Student: The target is a HEAT repeat domain-containing protein from Eubacterium sp. AF19-12LB, possibly just one domain of it: MKHEKVEFTKINIYAVLYNLGRKEYFDNLVSMLNSKKYQNRNSVVNSLNDIANEDNKDMIINLLLEHKKKETAMSVIYTINDVIKEIEEMDDDDEESDE

The starting binder is a nanobody, numbered sequentially along its chain: EVQLAESGGGLVEPGGSLRLSCAASGRIDNIILMGWGRQAPGKQRELVATITSDGETIYVDSVKGRFTISRDNAKNTVYLQMNSLKPEDTAVYYCNAARLLGYSSYPLSWGQGTQVTVSS

Folding the sequences together gives this model.
Amino acid sequence: MKHEKVEFTKINIYAVLYNLGRKEYFDNLVSMLNSKKYQNRNSVVNSLNDIANEDNKDMIINLLLEHKKKETAMSVIYTINDVIKEIEEMDDDDEESDE
Amino acid sequence: EVQLAESGGGLVEPGGSLRLSCAASGRIDNIILMGWGRQAPGKQRELVATITSDGETIYVDSVKGRFTISRDNAKNTVYLQMNSLKPEDTAVYYCNAARLLGYSSYPLSWGQGTQVTVSS
């Protein structure tokens, strides 16, 4: 009944802790890609997008591409594709700056 | 959306104690963690203590055994009990909170800060 909420809450706690500088929680977050509920796997993918930065973006893209090979839920696959595009576009914003 | 109000800072002698409080108001539903950071002059802000909605507590190593974070859920208030204070603990202490909204976490909300000075 509340088991999906427990996993969902943990996914988001791990992402916030990572952004607070507790980078050891990255592995906890990634491990939640093993969730049996596709909704929670989607949440992990979105959380990886939320924590992406110039230092970790290549690692996150590679993890998402590797997971996509075994992912069976089409909604998660579409979310992975969208997230990779967003992470890759982080550099493109600088090209449109006011110089 | 979430407002954070810190209190309890001040001047204390080495070895002394202070208790910081932080009350959350506004949009406080689905807070998944609250905590404290600190920033000493010339240093980056560092995480001090965090309490999660499922009761986990996390501390920076330099305060383990001396500081205790706790939460009063009825008051939406987090406390930091600071014992055995050292001059190195001198900093502005900031309360923080994160809310879960939809499928992603919100950026951390931070309070205005409260000065703690440990002075010989």

Tutor: All the structures and binding outcomes here come from computation rather than measurement.

Student: Is there any binding penalty from S105A?

Tutor: None; it is a predicted bonus. In the binder's CDR3, Ser105 only grazes the target's Asp50. Ala105 instead rests against the target's Asn12 and hydrogen-bonds to it through the backbone, as the binder's Tyr103 now does too. The loop seems to settle around Asn12, and this becomes the best design so far.

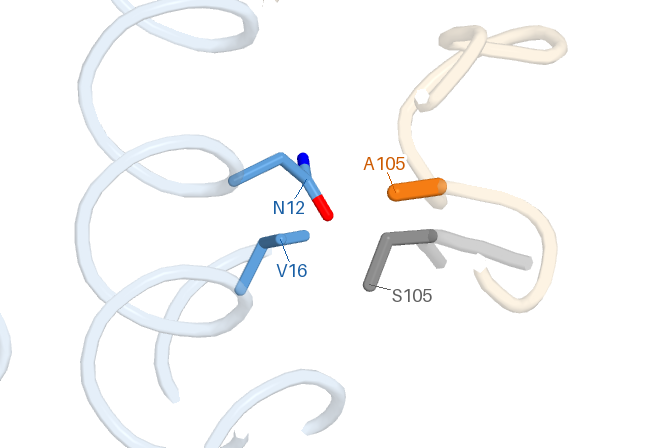
S105A beside the target's Asn12 and Val16, with the old side chain gray, the new one orange and target residues blue. Dashes in these pictures mark polar contacts in a single prediction; the text goes by what most predictions agree on, which may be fewer bonds.

Student: Were the binder to carry Y103P, how would it fare against the best design so far?

Tutor: Likely worse. Tyr103 in CDR3 lies against the target's Phe8 and Ser43 and makes a backbone hydrogen bond to Asn12. Pro103 keeps no steady contact. Proline restricts the backbone, which this version of the loop apparently accommodates poorly.

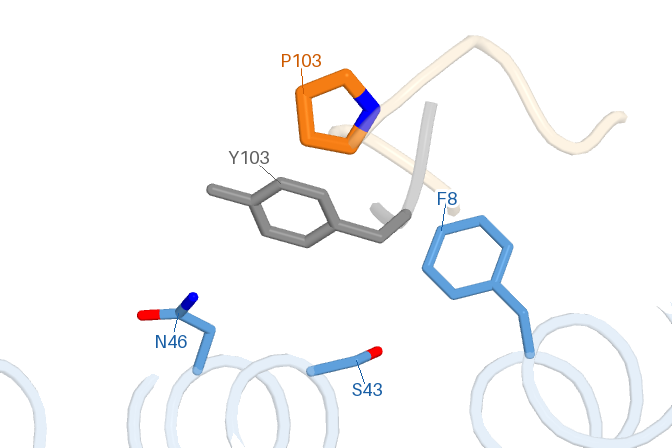
Y103P with the target's Phe8, Ser43 and Asn46.

Student: Describe the binding consequence of T57K/P107E.

Tutor: Improvement, as predicted. Neither position 57 in CDR2 nor 107 in CDR3 touches the target steadily, before or after. Elsewhere, the binder's Ser104 gains contact with the target's Ser43 and its Tyr106 hydrogen-bonds to Asp50, while Leu100 leaves the target's Phe8 and Leu108 leaves Val16. CDR3 may be rearranging, but neither replacement can be credited alone. Both are carried forward.

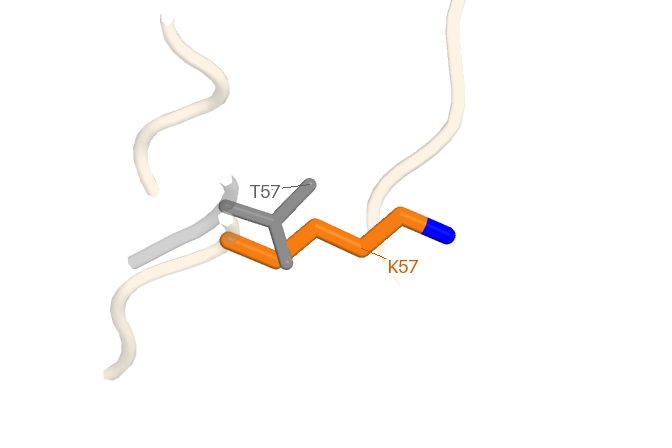
T57K, with no target residue close enough to draw.

Student: Summarise what L100P does to binding.

Tutor: It greatly reduces predicted binding. Leu100 in CDR3 sits against the target's Asn12, which proline hardly reaches. The binder's Tyr106 gains contact with the target's Asn19 but loses its hold on Asp50, and Ser104 comes away from Ser43. Proline probably distorts the loop well beyond its own position.

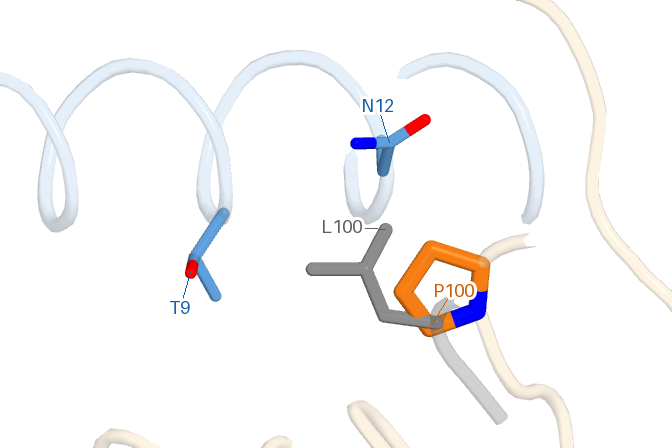
L100P with the target's Thr9 and Asn12.

Student: Does going back with A105S carry a penalty?

Tutor: None is predicted, and no bonus either. In the present loop, either residue merely brushes the target's Asn12, so alanine's earlier advantage seems to depend on its surroundings. Ala105 stays.

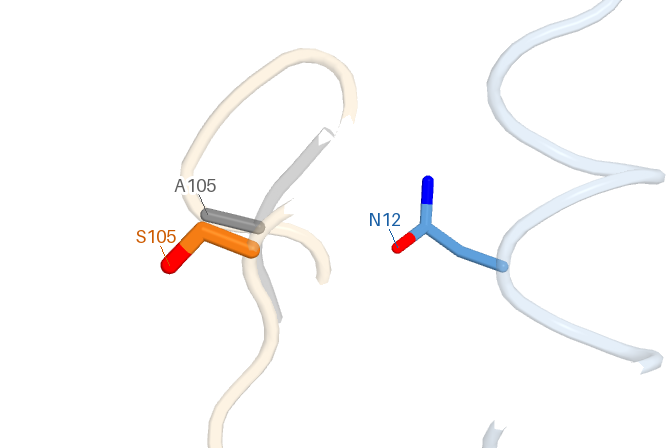
A105S with the target's Asn12.

Student: How would a binder carrying T52Y fare?

Tutor: Likely far worse than the best design so far. Thr52 in CDR2 nestles against the target's Ile13, whereas with tyrosine the complex cannot be placed reliably. The ring may be too large for the space, though there are no dependable contacts to confirm that.

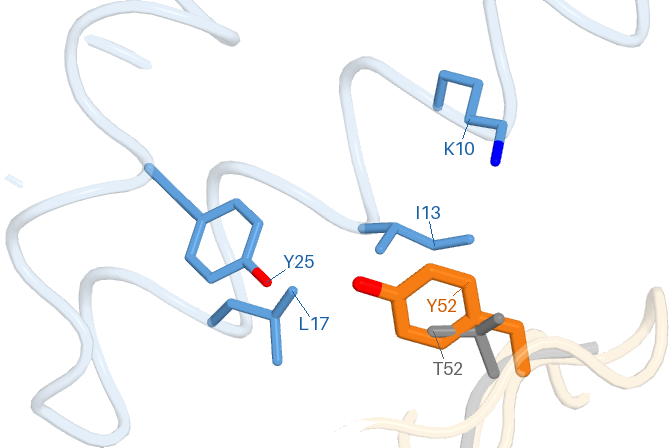
T52Y with the target's Lys10, Ile13, Leu17 and Tyr25.

Student: What is the verdict on S104L?

Tutor: Decline, by prediction. Ser104 in CDR3 touches the target's Ser43, and leucine reaches Asn46 as well. The binder also gains a salt bridge from Asp54 to the target's Lys10 and contact from Leu100 to Phe8. However, its Tyr103 loses a backbone hydrogen bond to the target's Ser43, and Tyr106 no longer lies against Asp50. Those losses may outweigh the gains.

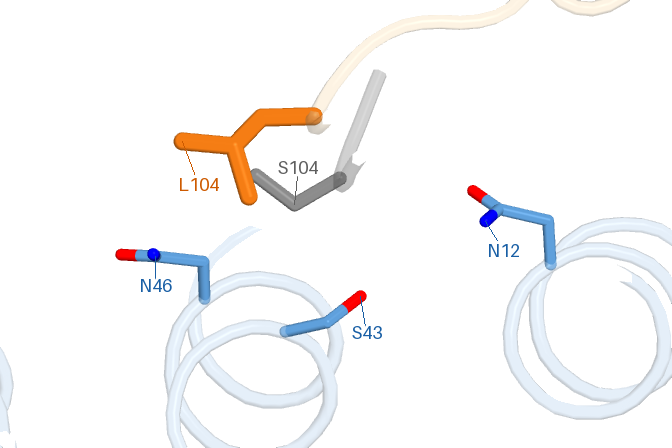
S104L with the target's Asn12, Ser43 and Asn46.

Student: Sum up the effect of Y106F.

Tutor: Reduced binding is expected. Tyr106 in CDR3 rests against the target's Val16 and Asp50 and hydrogen-bonds to Asn19 and Asp50. Phenylalanine keeps only nonpolar contact, with Ala15 and Val16. Since it lacks just the hydroxyl, that group probably anchors the ring to the polar edge of this patch.

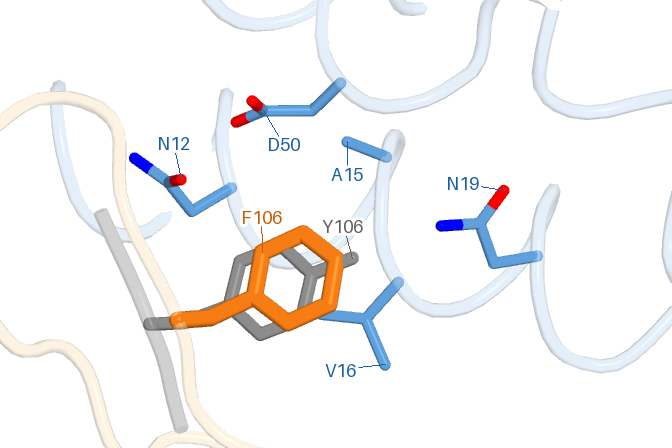
Y106F with the target's Asn12, Ala15, Val16, Asn19 and Asp50.

Student: Any penalty from T52D?

Tutor: None; the prediction is a bonus, and Asp52 joins the best design so far. Like threonine, it lies against the target's Ile13. A short, polar side chain seems to suit this CDR2 position, but the contacts don't explain why aspartate does better.

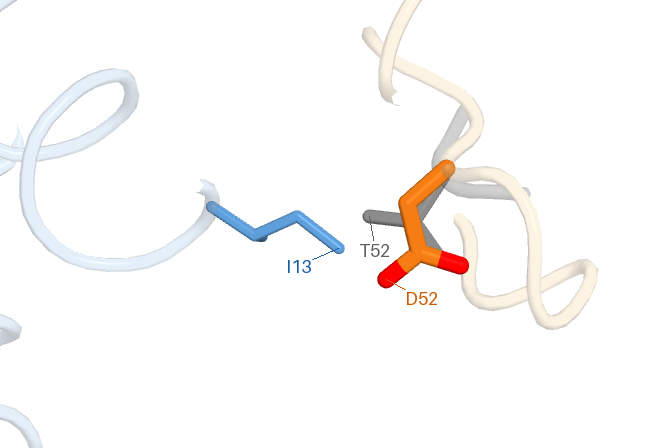
T52D with the target's Ile13.

Student: If the binder carries L108I, how does it compare?

Tutor: It is predicted to fare far worse. Leu108 in CDR3 meets the target's Leu20, and isoleucine adds Val16, but the binder shifts position. Its Leu100 gains the target's Phe8, while Leu33 loses Val16 and Tyr59 loses its backbone hydrogen bond to Arg22. Branching closer to the backbone may be enough to unsettle the whole fit.

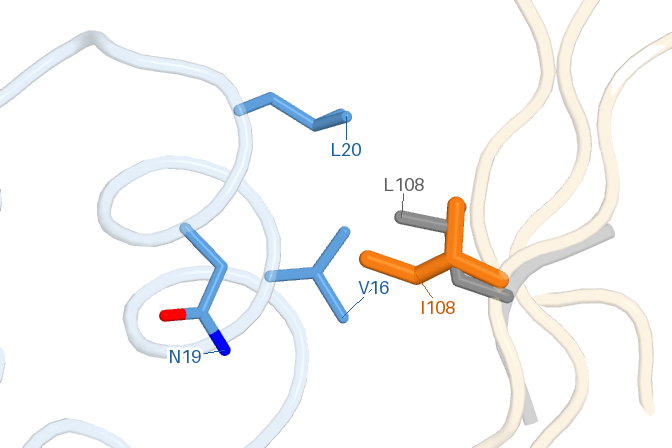
L108I with the target's Val16, Asn19 and Leu20.

Student: Give me a word for D52I.

Tutor: Decline, in the modelled binding. Isoleucine contacts the target's Ile13 just as Asp52 does, so the contacts offer no explanation. Pairing one hydrophobic residue with another sounds attractive, yet the results at this position point toward something small and polar.

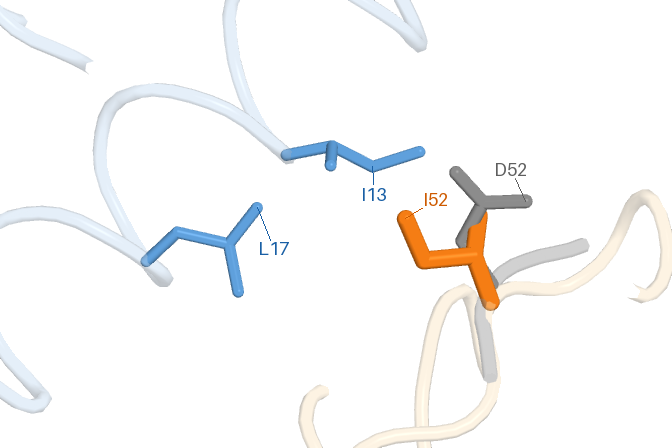
D52I with the target's Ile13 and Leu17.

Student: Summarise the consequence of Y103W/Y106R.

Tutor: Predicted binding is reduced. Trp103 keeps the target's Phe8 and adds Gln39, but lacks the backbone hydrogen bonds to Asn12 and Ser43. Arg106 forms a salt bridge with the target's Asp50 and hydrogen bonds to Asn12 and Ser47, giving up Val16 and Asn19. The binder's Leu100 gains the target's Phe8, and Ile32 loses Thr9. The new polar contacts apparently fail to compensate, though the blame cannot be divided between the replacements.

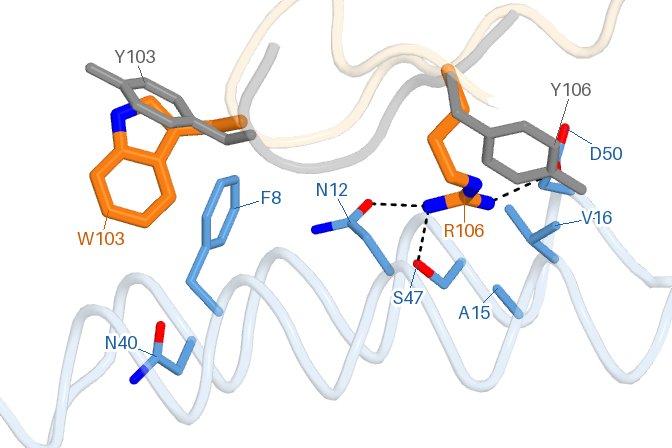
Y103W/Y106R with the target's Phe8, Asn12, Ala15, Val16, Asn40, Ser47 and Asp50.

Student: Does L33F cost anything?

Tutor: Yes, a large predicted penalty. Leu33 in CDR1 fits against the target's Val16 and Leu17. Phenylalanine keeps these and adds Leu20, and the binder's Asp54 gains a salt bridge to the target's Lys10. Those gains don't account for the outcome; perhaps the rigid ring crowds a patch that leucine already fills.

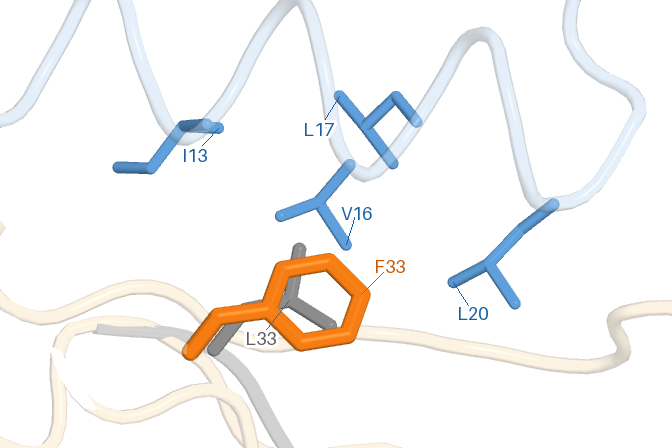
L33F with the target's Ile13, Val16, Leu17 and Leu20.

Student: How would the binder do with G102S?

Tutor: Likely on par with the best design so far. Glycine and serine at this CDR3 position both only skim the target's Asn12, so there seems little to gain or lose. Gly102 is retained.

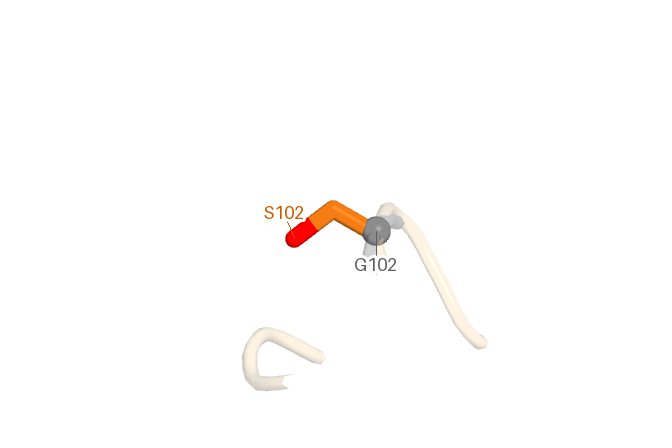
G102S, with no target residue near enough to show.

Student: What follows from A105N/Y106L?

Tutor: Decline, computationally. Asn105 loses alanine's light touch on the target's Asn12. Leu106 keeps Val16 but cannot hydrogen-bond to Asn19 or Asp50, and the binder's Tyr103 loses its backbone bonds to the target's Asn12 and Ser43. This agrees with Y106F on the value of the hydroxyl, although Asn105 may contribute to the drop.

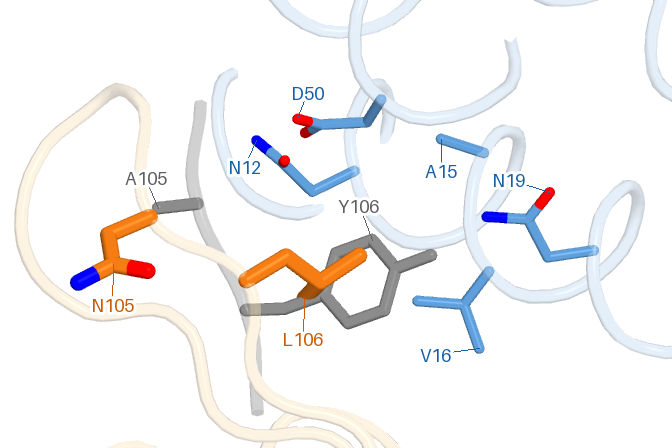
A105N/Y106L with the target's Asn12, Ala15, Val16, Asn19 and Asp50.

Student: Sum up Y103P, this time made on the current best design.

Tutor: Predicted binding is enhanced, and Pro103 is carried forward. It now preserves tyrosine's contact with the target's Phe8 and the backbone hydrogen bonds to Asn12 and Ser43, while the binder's Ala105 regains a backbone bond to Asn12. Since the earlier attempt, the design has acquired T57K, P107E and T52D. Proline may now stabilise a shape the loop already adopts, though which change permits that is unknown.

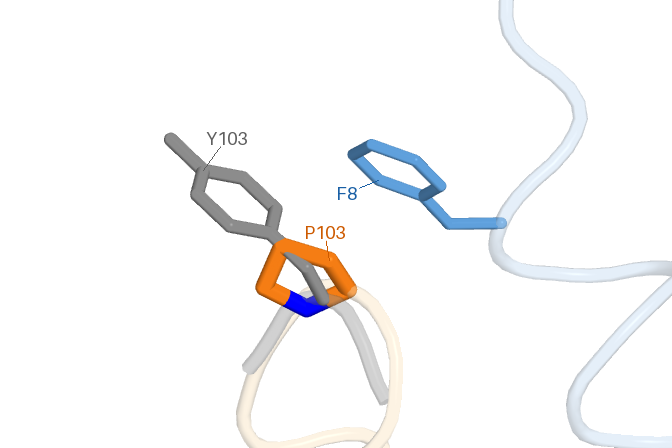
Y103P with the target's Phe8.

Student: Is there a penalty for I58D/S104F?

Tutor: Neither penalty nor bonus is predicted. In CDR2, Ile58 touches the target's Leu17 and Tyr25; aspartate keeps Tyr25 and trades Leu17 for a salt bridge to Arg22, which the binder's Val60 now also contacts. Phe104 meets the target's Ser43 and Asn46, as serine does here. The replacements could each be neutral or could cancel out, and neither is kept.

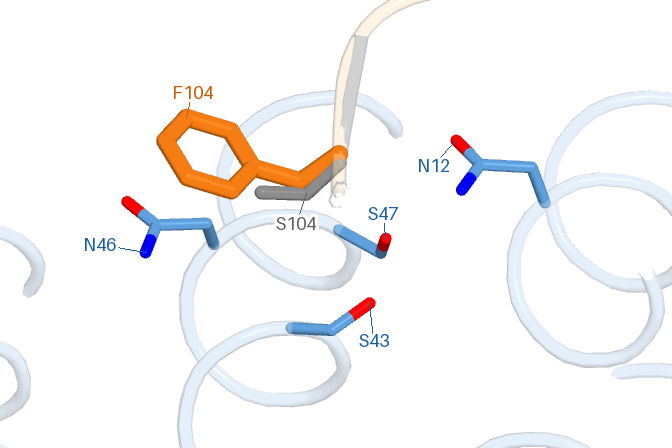
S104F with the target's Asn12, Ser43, Asn46 and Ser47.

Student: Were the binder to carry I32S, where would it stand?

Tutor: Likely far below the best design so far. Ile32 in CDR1 spans the target's Thr9, Asn12 and Ile13, and with serine no trustworthy binding arrangement emerges. A small polar side chain probably leaves that stretch of helix without an important hydrophobic partner.

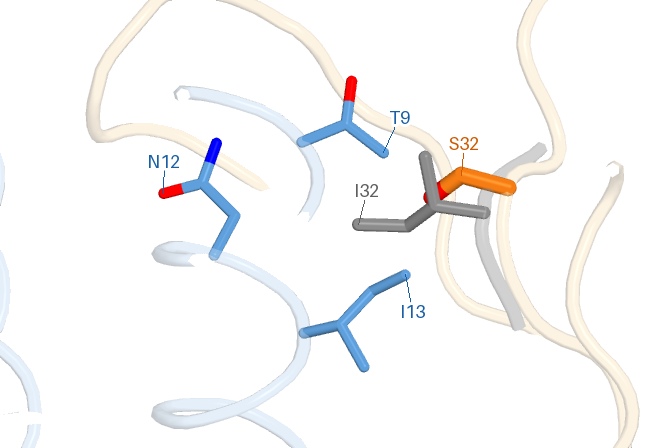
I32S with the target's Thr9, Asn12 and Ile13.

Student: Describe the outcome of L100S.

Tutor: Decline, according to the prediction. Serine exchanges leucine's packing against the target's Asn12 for a hydrogen bond. The binder's Gly102 gains a backbone bond to that same residue, while Pro103 loses its own. Together with L100P, this suggests that leucine's bulk helps support the loop.

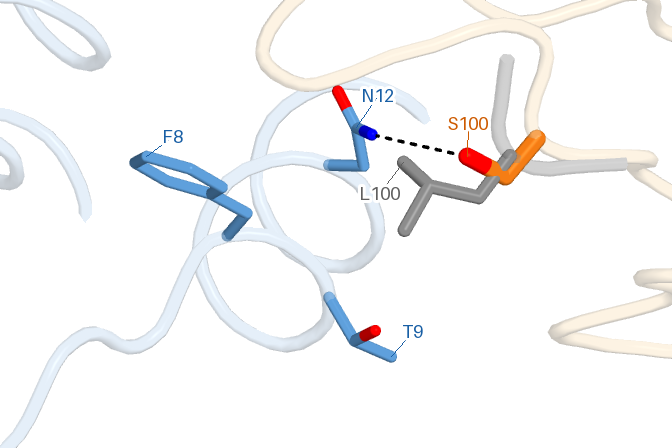
L100S with the target's Phe8, Thr9 and Asn12.

Student: Which design is best overall?

Tutor: The one carrying T52D/T57K/Y103P/S105A/P107E, which has a confidently modelled interface and is predicted to bind far better than the start: EVQLAESGGGLVEPGGSLRLSCAASGRIDNIILMGWGRQAPGKQRELVATIDSDGEKIYVDSVKGRFTISRDNAKNTVYLQMNSLKPEDTAVYYCNAARLLGPSAYELSWGQGTQVTVSS

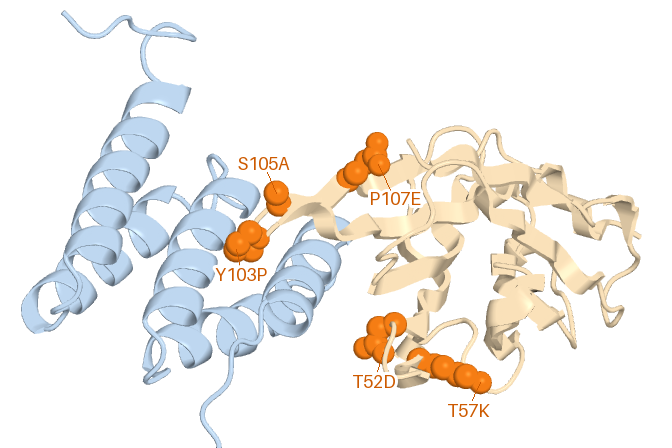
The whole final complex, with the target pale blue, the binder pale orange and side chains that differ from the start as orange spheres.

Student: What does this target want from a binder?

Tutor: The predictions favor closely fitted aliphatic side chains along the target's helical face from Thr9 to Leu20. The binder's Ile32 covers Thr9, Asn12 and Ile13, its Leu33 meets Leu17, and its Leu108 meets Leu20. The binder's Leu47, Ile58, Ala98 and Trp110 extend that cover, while its Tyr59 backbone bonds to the target's Arg22. Beside the target's Ile13, binder position 52 does best with a short polar residue, particularly aspartate.

In CDR3, they favor leucine at 100 and tyrosine at 106, whose ring and hydroxyl serve the target's Val16, Asn19 and Asp50 together. The loop's backbone should hydrogen-bond to the target's Asn12 and Ser43. Proline at binder position 103 helps, but only in the later design, which includes Asp52, Lys57 and Glu107. Positions 102 and 105 accept serine.

The predictions disfavor shrinking the binder's Ile32, putting an aromatic ring at 33 or a large hydrophobic residue at 52, placing proline or serine at 100, removing Tyr106's hydroxyl, and even swapping Leu108 for isoleucine. Extra contacts and salt bridges are no guarantee of better predicted binding, especially when they displace the loop's existing hydrogen bonds.